Interviewer: The target is a thioredoxin domain-containing protein from Pseudomonadota: MKIATTLKEIEQHINENPFALLLIKAPNCGVCTAVAQQLEALLPTYPTLSAMQANIADIPEMASYFHALTAPVVLIFYEQKEVERFARFVPLQELKVRLDFWQNLHA

The starting nanobody, numbered sequentially along its chain, is: QVQLQESGGGLVQPGGSLRLSCAASGSIISDYRVGWYRQAPGKQREPVAISPSEDLSFYAEPVKGRFTISRDNAQNKVYLQMNSLKPEDTAVYYCWLFDKSTSVESWGQGTQVTVSS

Computed backbone of the complex, before any changes:
């Protein structure tokens, strides 16, 4: 999963990929680490999904830009629009249901 | 529980048009994601058009530019306008609602669309 260090990288990722995911992390966040590992394990199931992660410490403007008030936040974009949002507690089964939904539309 | 009733299916020649309608009861569609799926014989049910909110619509590649999903919140209905129909569009079409808060799906009984000369 690619790591973004600028907001511009995130914007390019969303704009260039019809099916995109962004994981917003914070420093010293065990839940963020666990969610990142779960996402890495899921990505091979979703070959058309382009995933990126970023830490709020590296890109503080993400908080206002995405209205990301907690960590972790998982955002899913389809055709450049935010279509899914999970914050604080990211239930893996629900995330899979949402990813399956959008992948089936793209297929 | 939401109940869904599709109508507007039928037999049409290639290049023709149909408008599918889905009447919802038991809930207000503005609170839901809405969509249309289809299932051709011997194939899995697949998404055709999805509207996660009133201002967003997404389409499967084979139908982009030909099909349009829309809502009528006042009549609590979902529509699928199907233009430039092709034989490969032949399927049973299902109305679909999704309650994001409960993750509960609701399906109609389906309406047959047949595109044949």
């Amino acid at each position: 999963m690619k790591i973004a260090t600028t907001l511009k990288e995130i914007e390019q990722h969303i704009n260039e990929n019809p099916f995109a995911l962004l994981l917003i992390k914070a420093p010293n966040c065990g839940v963020c680490t666990a969610v990142a590992q779960q996402l890495e394990a899921l990505l091979p199931t979703y070959p058309t999904l382009s995933a990126m992660q970023a830490n709020i410490a590296d890109i503080p403007e993400m908080a206002s830009y995405f209205h990301a008030l907690t960590a972790p936040v998982v955002l899913i974009f389809y055709e450049q629009k935010e279509v899914e949002r999970f914050a604080r507690f990211v239930p893996l089964q629900e995330l899979k249901v949402r990813l399956d939904f959008w992948q089936n539309l793209h297929a | 529980q939401v109940q869904l009733q599709e109508s507007g299916g039928g037999l049409v020649q290639p290049g023709g048009s149909l408008r599918l309608s889905c009447a919802a009861s038991g809930s207000i569609i503005s609170d839901y994601r809405v969509g249309w799926y289809r299932q051709a014989p011997g194939k899995q049910r697949e998404p055709v058009a999805i509207s996660p909110s009133e201002d967003l619509s997404f389409y499967a590649e084979p139908v982009k530019g030909r099909f349009t999903i829309s809502r009528d919140n006042a009549q609590n209905k979902v529509y699928l306008q199907m233009n430039s129909l092709k034989p490969e569009d032949t399927a049973v079409y299902y109305c679909w609602l999704f309650d994001k808060s409960t993750s509960v799906e609701s399906w109609g009984q389906g309406t047959q669309v047949t595109v044949s000369s």

Designer: All structures and outcomes here are computed, and none has been checked by experiment.

Interviewer: Is the interaction likely to be reinforced by F58H?

Designer: No, it is likely undermined. In the parent, the best design so far, F58 of CDR2 rests against the target's Y78, E79, K81, V83, W102 and L105. Histidine is smaller and more polar, so it may suit this largely hydrophobic patch less well. The variant has no reliable pose.

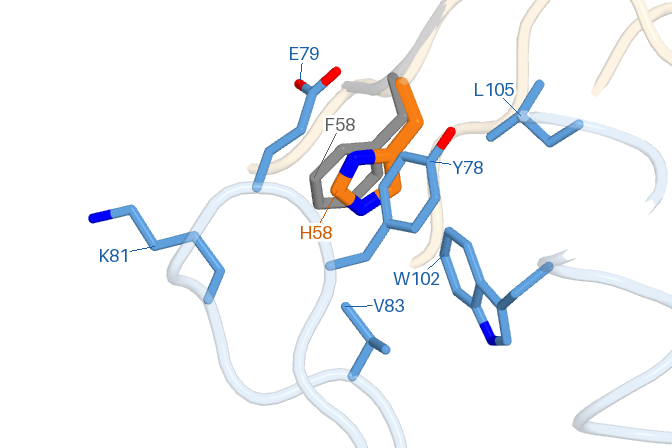
F58H laid onto the parent's pose, with the old side chain gray, the new one orange and target residues including Y78, V83 and W102 blue. In every panel, a dashed line is a polar contact in that particular model; the discussion ignores those that don't recur across predictions.

Interviewer: Were the binder to carry F58Y/F98E, how would it fare?

Designer: Likely worse than the parent, with no dependable placement. Tyrosine adds a hydroxyl to the closely packed ring at 58, while glutamate puts a charge at CDR3 position 98, which had no steady contact. Either could be responsible.

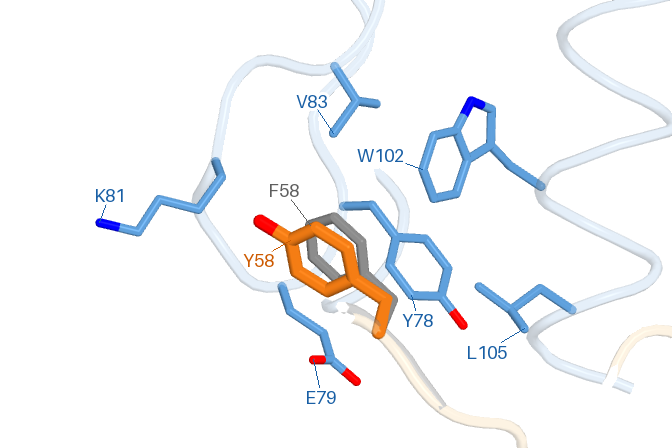
F58Y overlaid on the parent's pose near target Y78, V83 and W102.

Interviewer: Is I50T/L56F harmful or helpful?

Designer: Harmful, by prediction. In CDR2, I50 touches the target's helical F101 and L105, and L56 leans on its K81. Threonine offers less nonpolar surface and phenylalanine needs more room, but the pose is uncertain and their effects can't be separated.

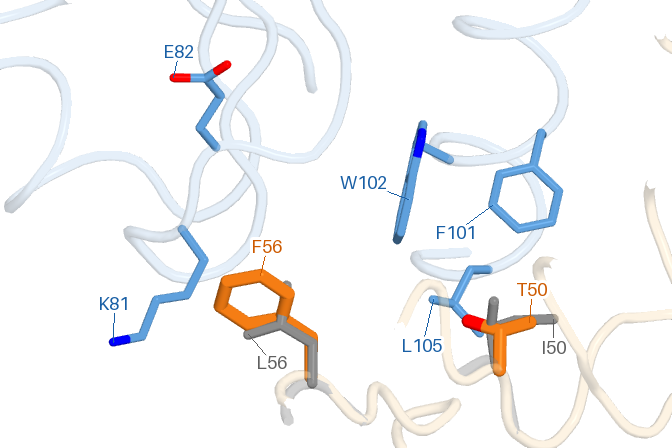
I50T/L56F on the parent's pose, with target K81, F101 and L105.

Interviewer: Would P52S/F58H strengthen the interaction?

Designer: It would likely weaken it, and no convincing pose emerges. The parent's P52, also in CDR2, sits against target W102, where serine would be a small, polar substitute. Since F58H loses on its own, this says little about serine.

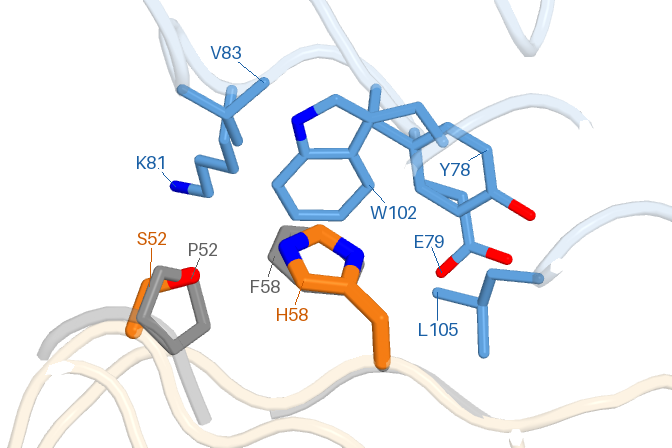
P52S/F58H superposed on the parent's pose beside target V83, W102 and L105.

Interviewer: How would R33L/P52R compare with the parent?

Designer: Likely worse, again without a trustworthy pose. R33 of CDR1 forms a salt bridge with target E84 and a hydrogen bond to the backbone of target V83. Leucine can make neither, and arginine at 52 brings a long, charged chain to the W102 contact. Both are plausible costs.

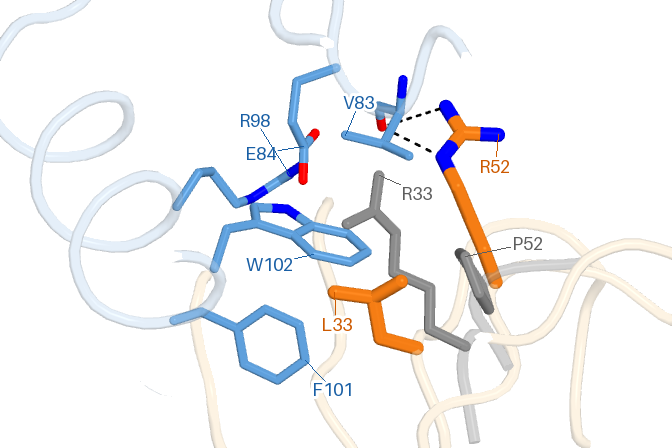
R33L/P52R with target V83, E84 and W102.

Interviewer: Does S103K help or harm?

Designer: It appears to harm the predicted binding. S103 of CDR3 hydrogen-bonds to target E94. Lysine might seem a natural partner for that glutamate, but the variant can't be placed with confidence. Its length, or repulsion from the target's nearby R98, may be the trouble.

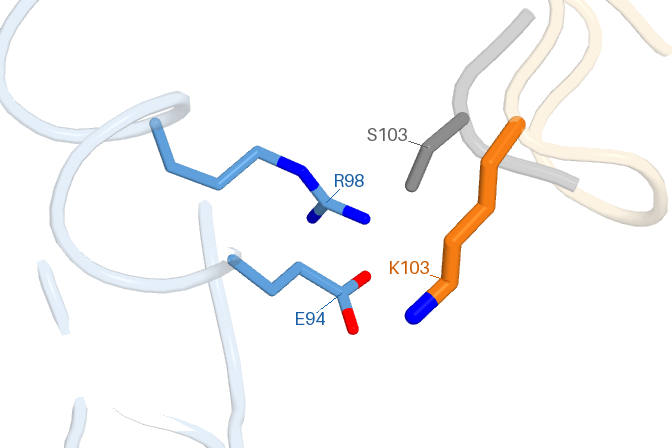
S103K laid onto the parent's pose near target E94 and R98.

Interviewer: Is F58W likely to reinforce the interface?

Designer: No, it likely undermines it, leaving the pose in doubt. Tryptophan keeps the aromatic character, but its double ring may not fit where phenylalanine nestles between the target's V83 strand and W102 helix.

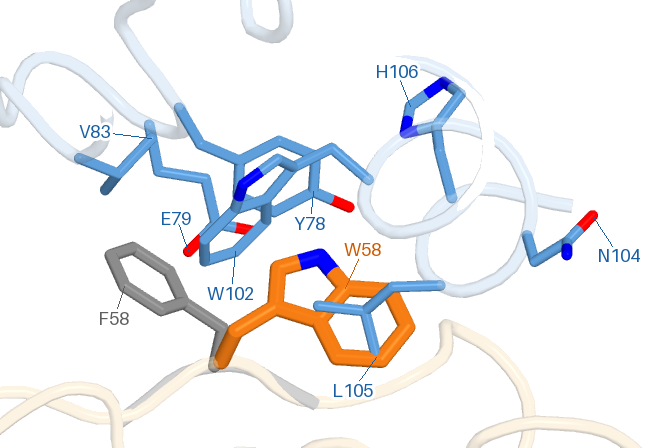
F58W overlaid on the parent's pose among target Y78, V83, W102 and L105.

Interviewer: How would the binder fare with R33H/F98L?

Designer: Likely far better, and this becomes the parent. H33 gives up arginine's salt bridge and backbone bond, but hydrogen-bonds to target E84 and touches both it and F101. It also removes a positive charge that sat close to target R98. The binder's L98 lies against target R98 and F101, where phenylalanine had no steady contact. Its S103 gains packing against E94 and a hydrogen bond to R98. Less repulsion and a closer fit may both contribute.

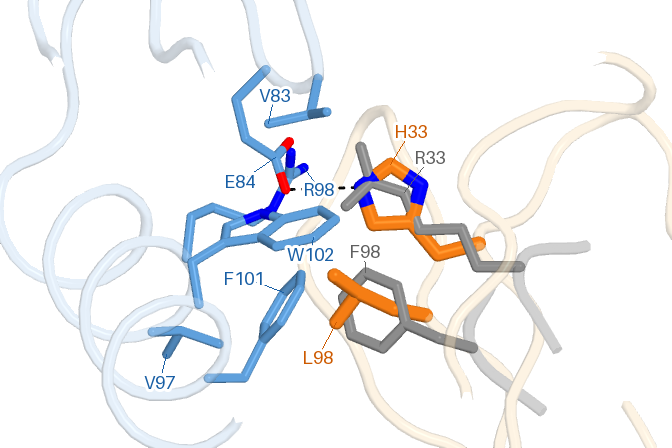
R33H/F98L with target E84, R98 and F101.

Interviewer: Is S101G/V104R helpful or harmful?

Designer: Apparently harmful in the prediction. Both sit in CDR3. Position 101 only grazes target E94 and R98, and 104 has no steady contact, before or after. The binder's D99 gains a backbone hydrogen bond to target R98, while its framework P47 loses touch with target N104. These small shifts don't clearly explain the result.

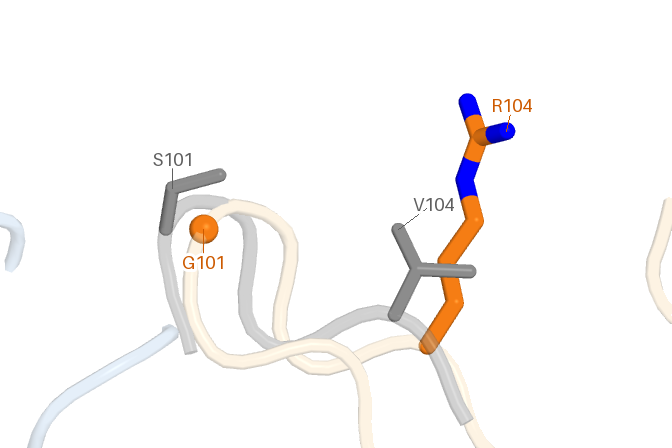
S101G/V104R, with no target residue near enough to be drawn.

Interviewer: Would F58V reinforce the interaction?

Designer: No, it is predicted to undermine it severely, and no firm pose remains. Valine is hydrophobic, but probably too short to span the target surface from Y78 to W102 as phenylalanine does.

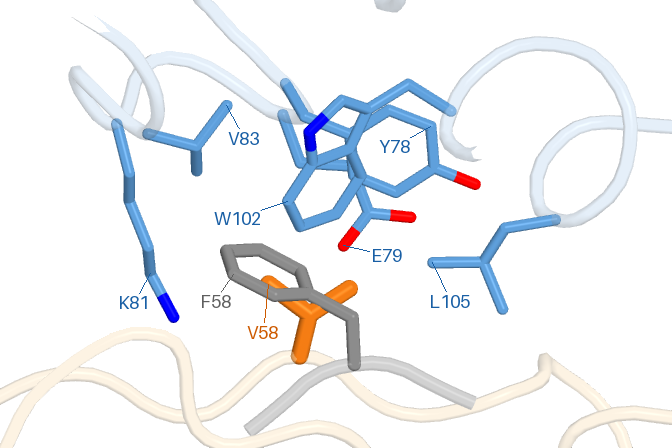
F58V facing target Y78, V83 and W102.

Interviewer: With L98Q, how would it do against the parent?

Designer: Likely far worse, with no reliable placement. Glutamine is of similar size but ends in a polar amide. Leucine's contact with target R98 and F101 therefore seems to depend on nonpolar surface, which even an arginine offers along its stem.

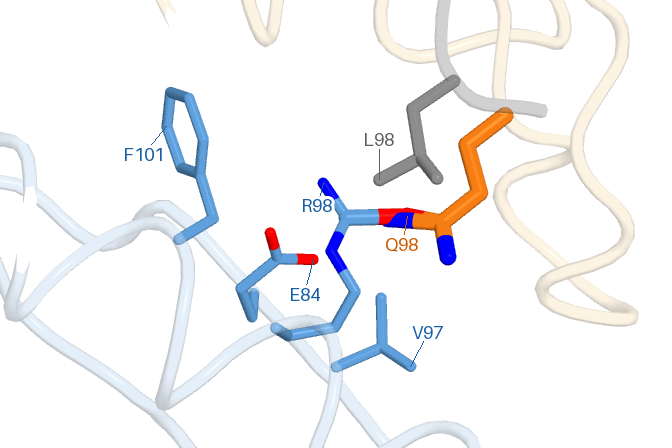
L98Q beside target R98 and F101.

Interviewer: Does F58Q harm or help?

Designer: It is expected to do considerable harm, and the pose is unresolved. A flexible, polar chain is presumably a poor stand-in for a flat ring against target Y78, V83 and W102.

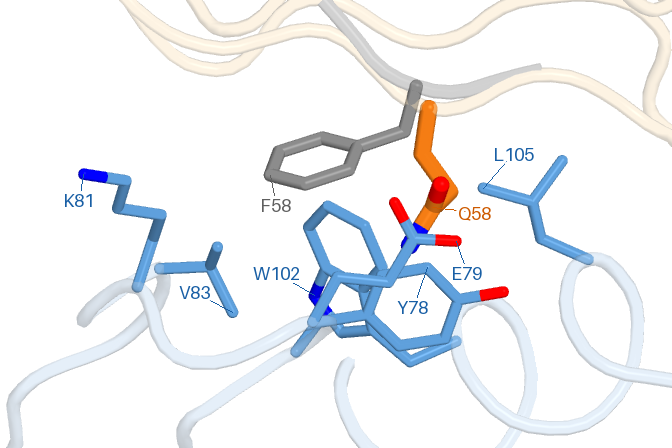
F58Q on the parent's pose near target Y78, V83 and W102.

Interviewer: Is the interaction likely to be strengthened by L98F?

Designer: No, it is likely much weakened, with no convincing pose. This restores the original phenylalanine while keeping H33, so leucine matters to the earlier gain, at least alongside that histidine. Hydrophobicity alone seems insufficient against target R98 and F101, where a rigid ring may be the wrong shape.

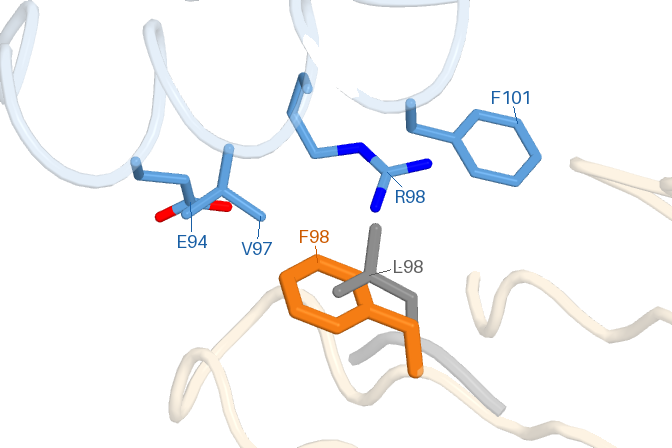
L98F with target V97, R98 and F101.

Interviewer: Were it to carry H33Y/F58H, how would it fare?

Designer: Likely far worse, and its placement is uncertain. Tyrosine is longer than histidine and might disturb the hydrogen bond to target E84. But F58H was already unfavorable alone, so tyrosine's share is unknown.

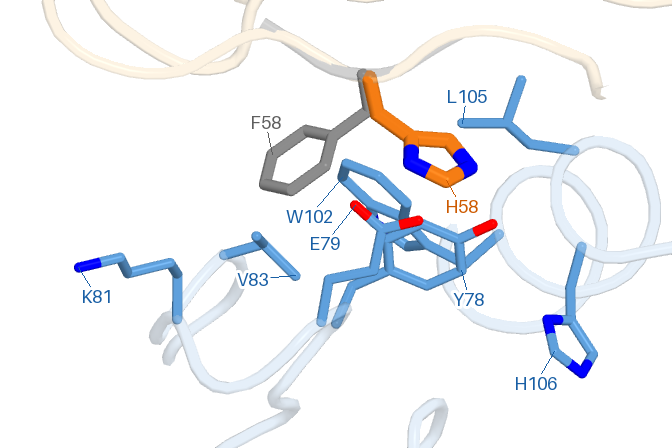
F58H superposed on the parent's pose with target Y78, V83 and W102.

Interviewer: Is P52V harmful or helpful?

Designer: Very helpful, by prediction, and it becomes the parent. Proline touched only target W102, whereas valine reaches V83 too. Its branched, nonpolar side chain seems to fill the space between the target's strand and helix better. Elsewhere, the binder's P47 gains contact with target F101, and its I50 loses contact with L105.

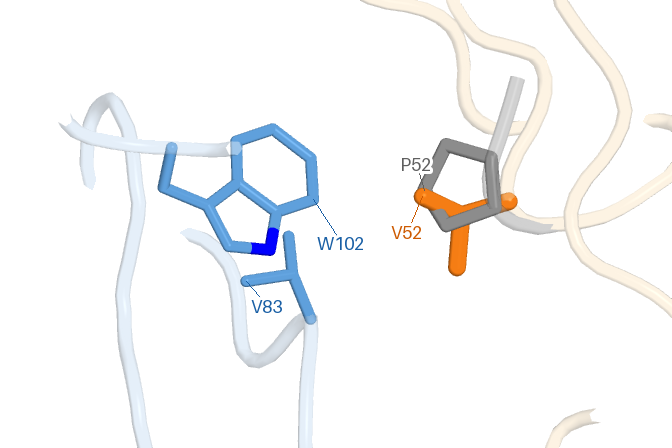
P52V against target V83 and W102.

Interviewer: Would L56H reinforce the interaction?

Designer: No, it would likely undermine it greatly. Histidine still touches target K81, but the binder adopts a different pose. Leucine may suit the lysine's nonpolar stem better, though that contact alone doesn't explain so large a drop.

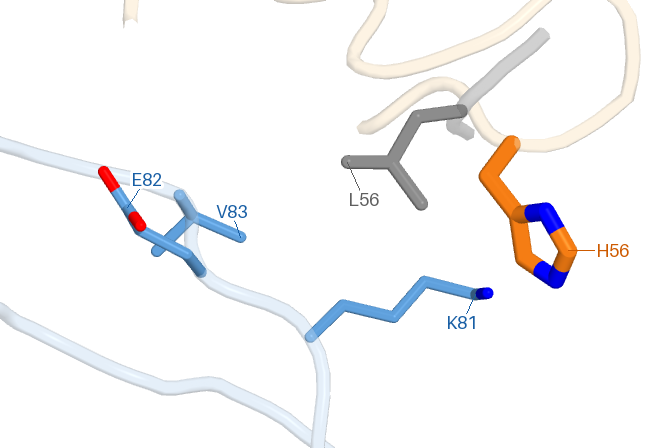
L56H near target K81, E82 and V83.

Interviewer: Which design comes out best overall?

Designer: The one carrying R33H/P52V/F98L, which has a confidently modelled interface and is predicted to bind far better than the start: QVQLQESGGGLVQPGGSLRLSCAASGSIISDYHVGWYRQAPGKQREPVAISVSEDLSFYAEPVKGRFTISRDNAQNKVYLQMNSLKPEDTAVYYCWLLDKSTSVESWGQGTQVTVSS

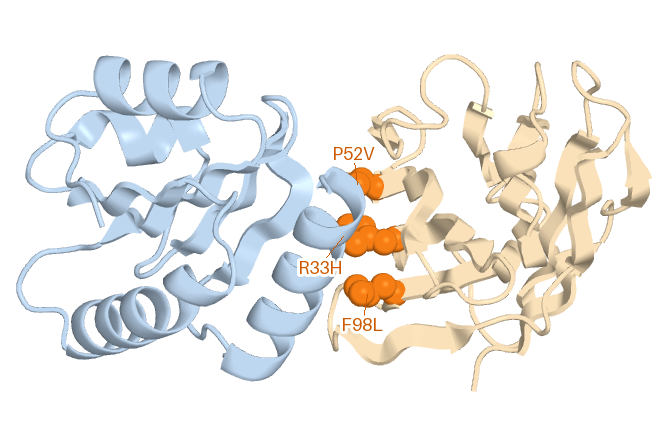
The whole final complex, with the target pale blue, the binder pale orange and the side chains changed by R33H/P52V/F98L as orange spheres.

Interviewer: What does this target want from a binder?

Designer: The predictions favor well-fitted nonpolar side chains across its strand and neighboring helix. The binder's F58 covers target Y78, E79, K81, V83 and W102, and no alternative tried there holds up. Valine at 52 bridges target V83 and W102, leucine at 56 meets K81, and leucine at 98 lies along R98. The binder's Y37, P47, I50 and W96 gather around target F101.

Polar contacts complete the interface, with the binder's H33 bonding to target E84, its K64 pairing with E79, and its S103 and the backbone of K100 bonding to R98.

The predictions argue against shrinking, enlarging or adding polarity to F58, against glutamine or phenylalanine at 98, and against histidine at 56. They also suggest keeping extra positive charge away from the target's R98, though that is a more tentative inference.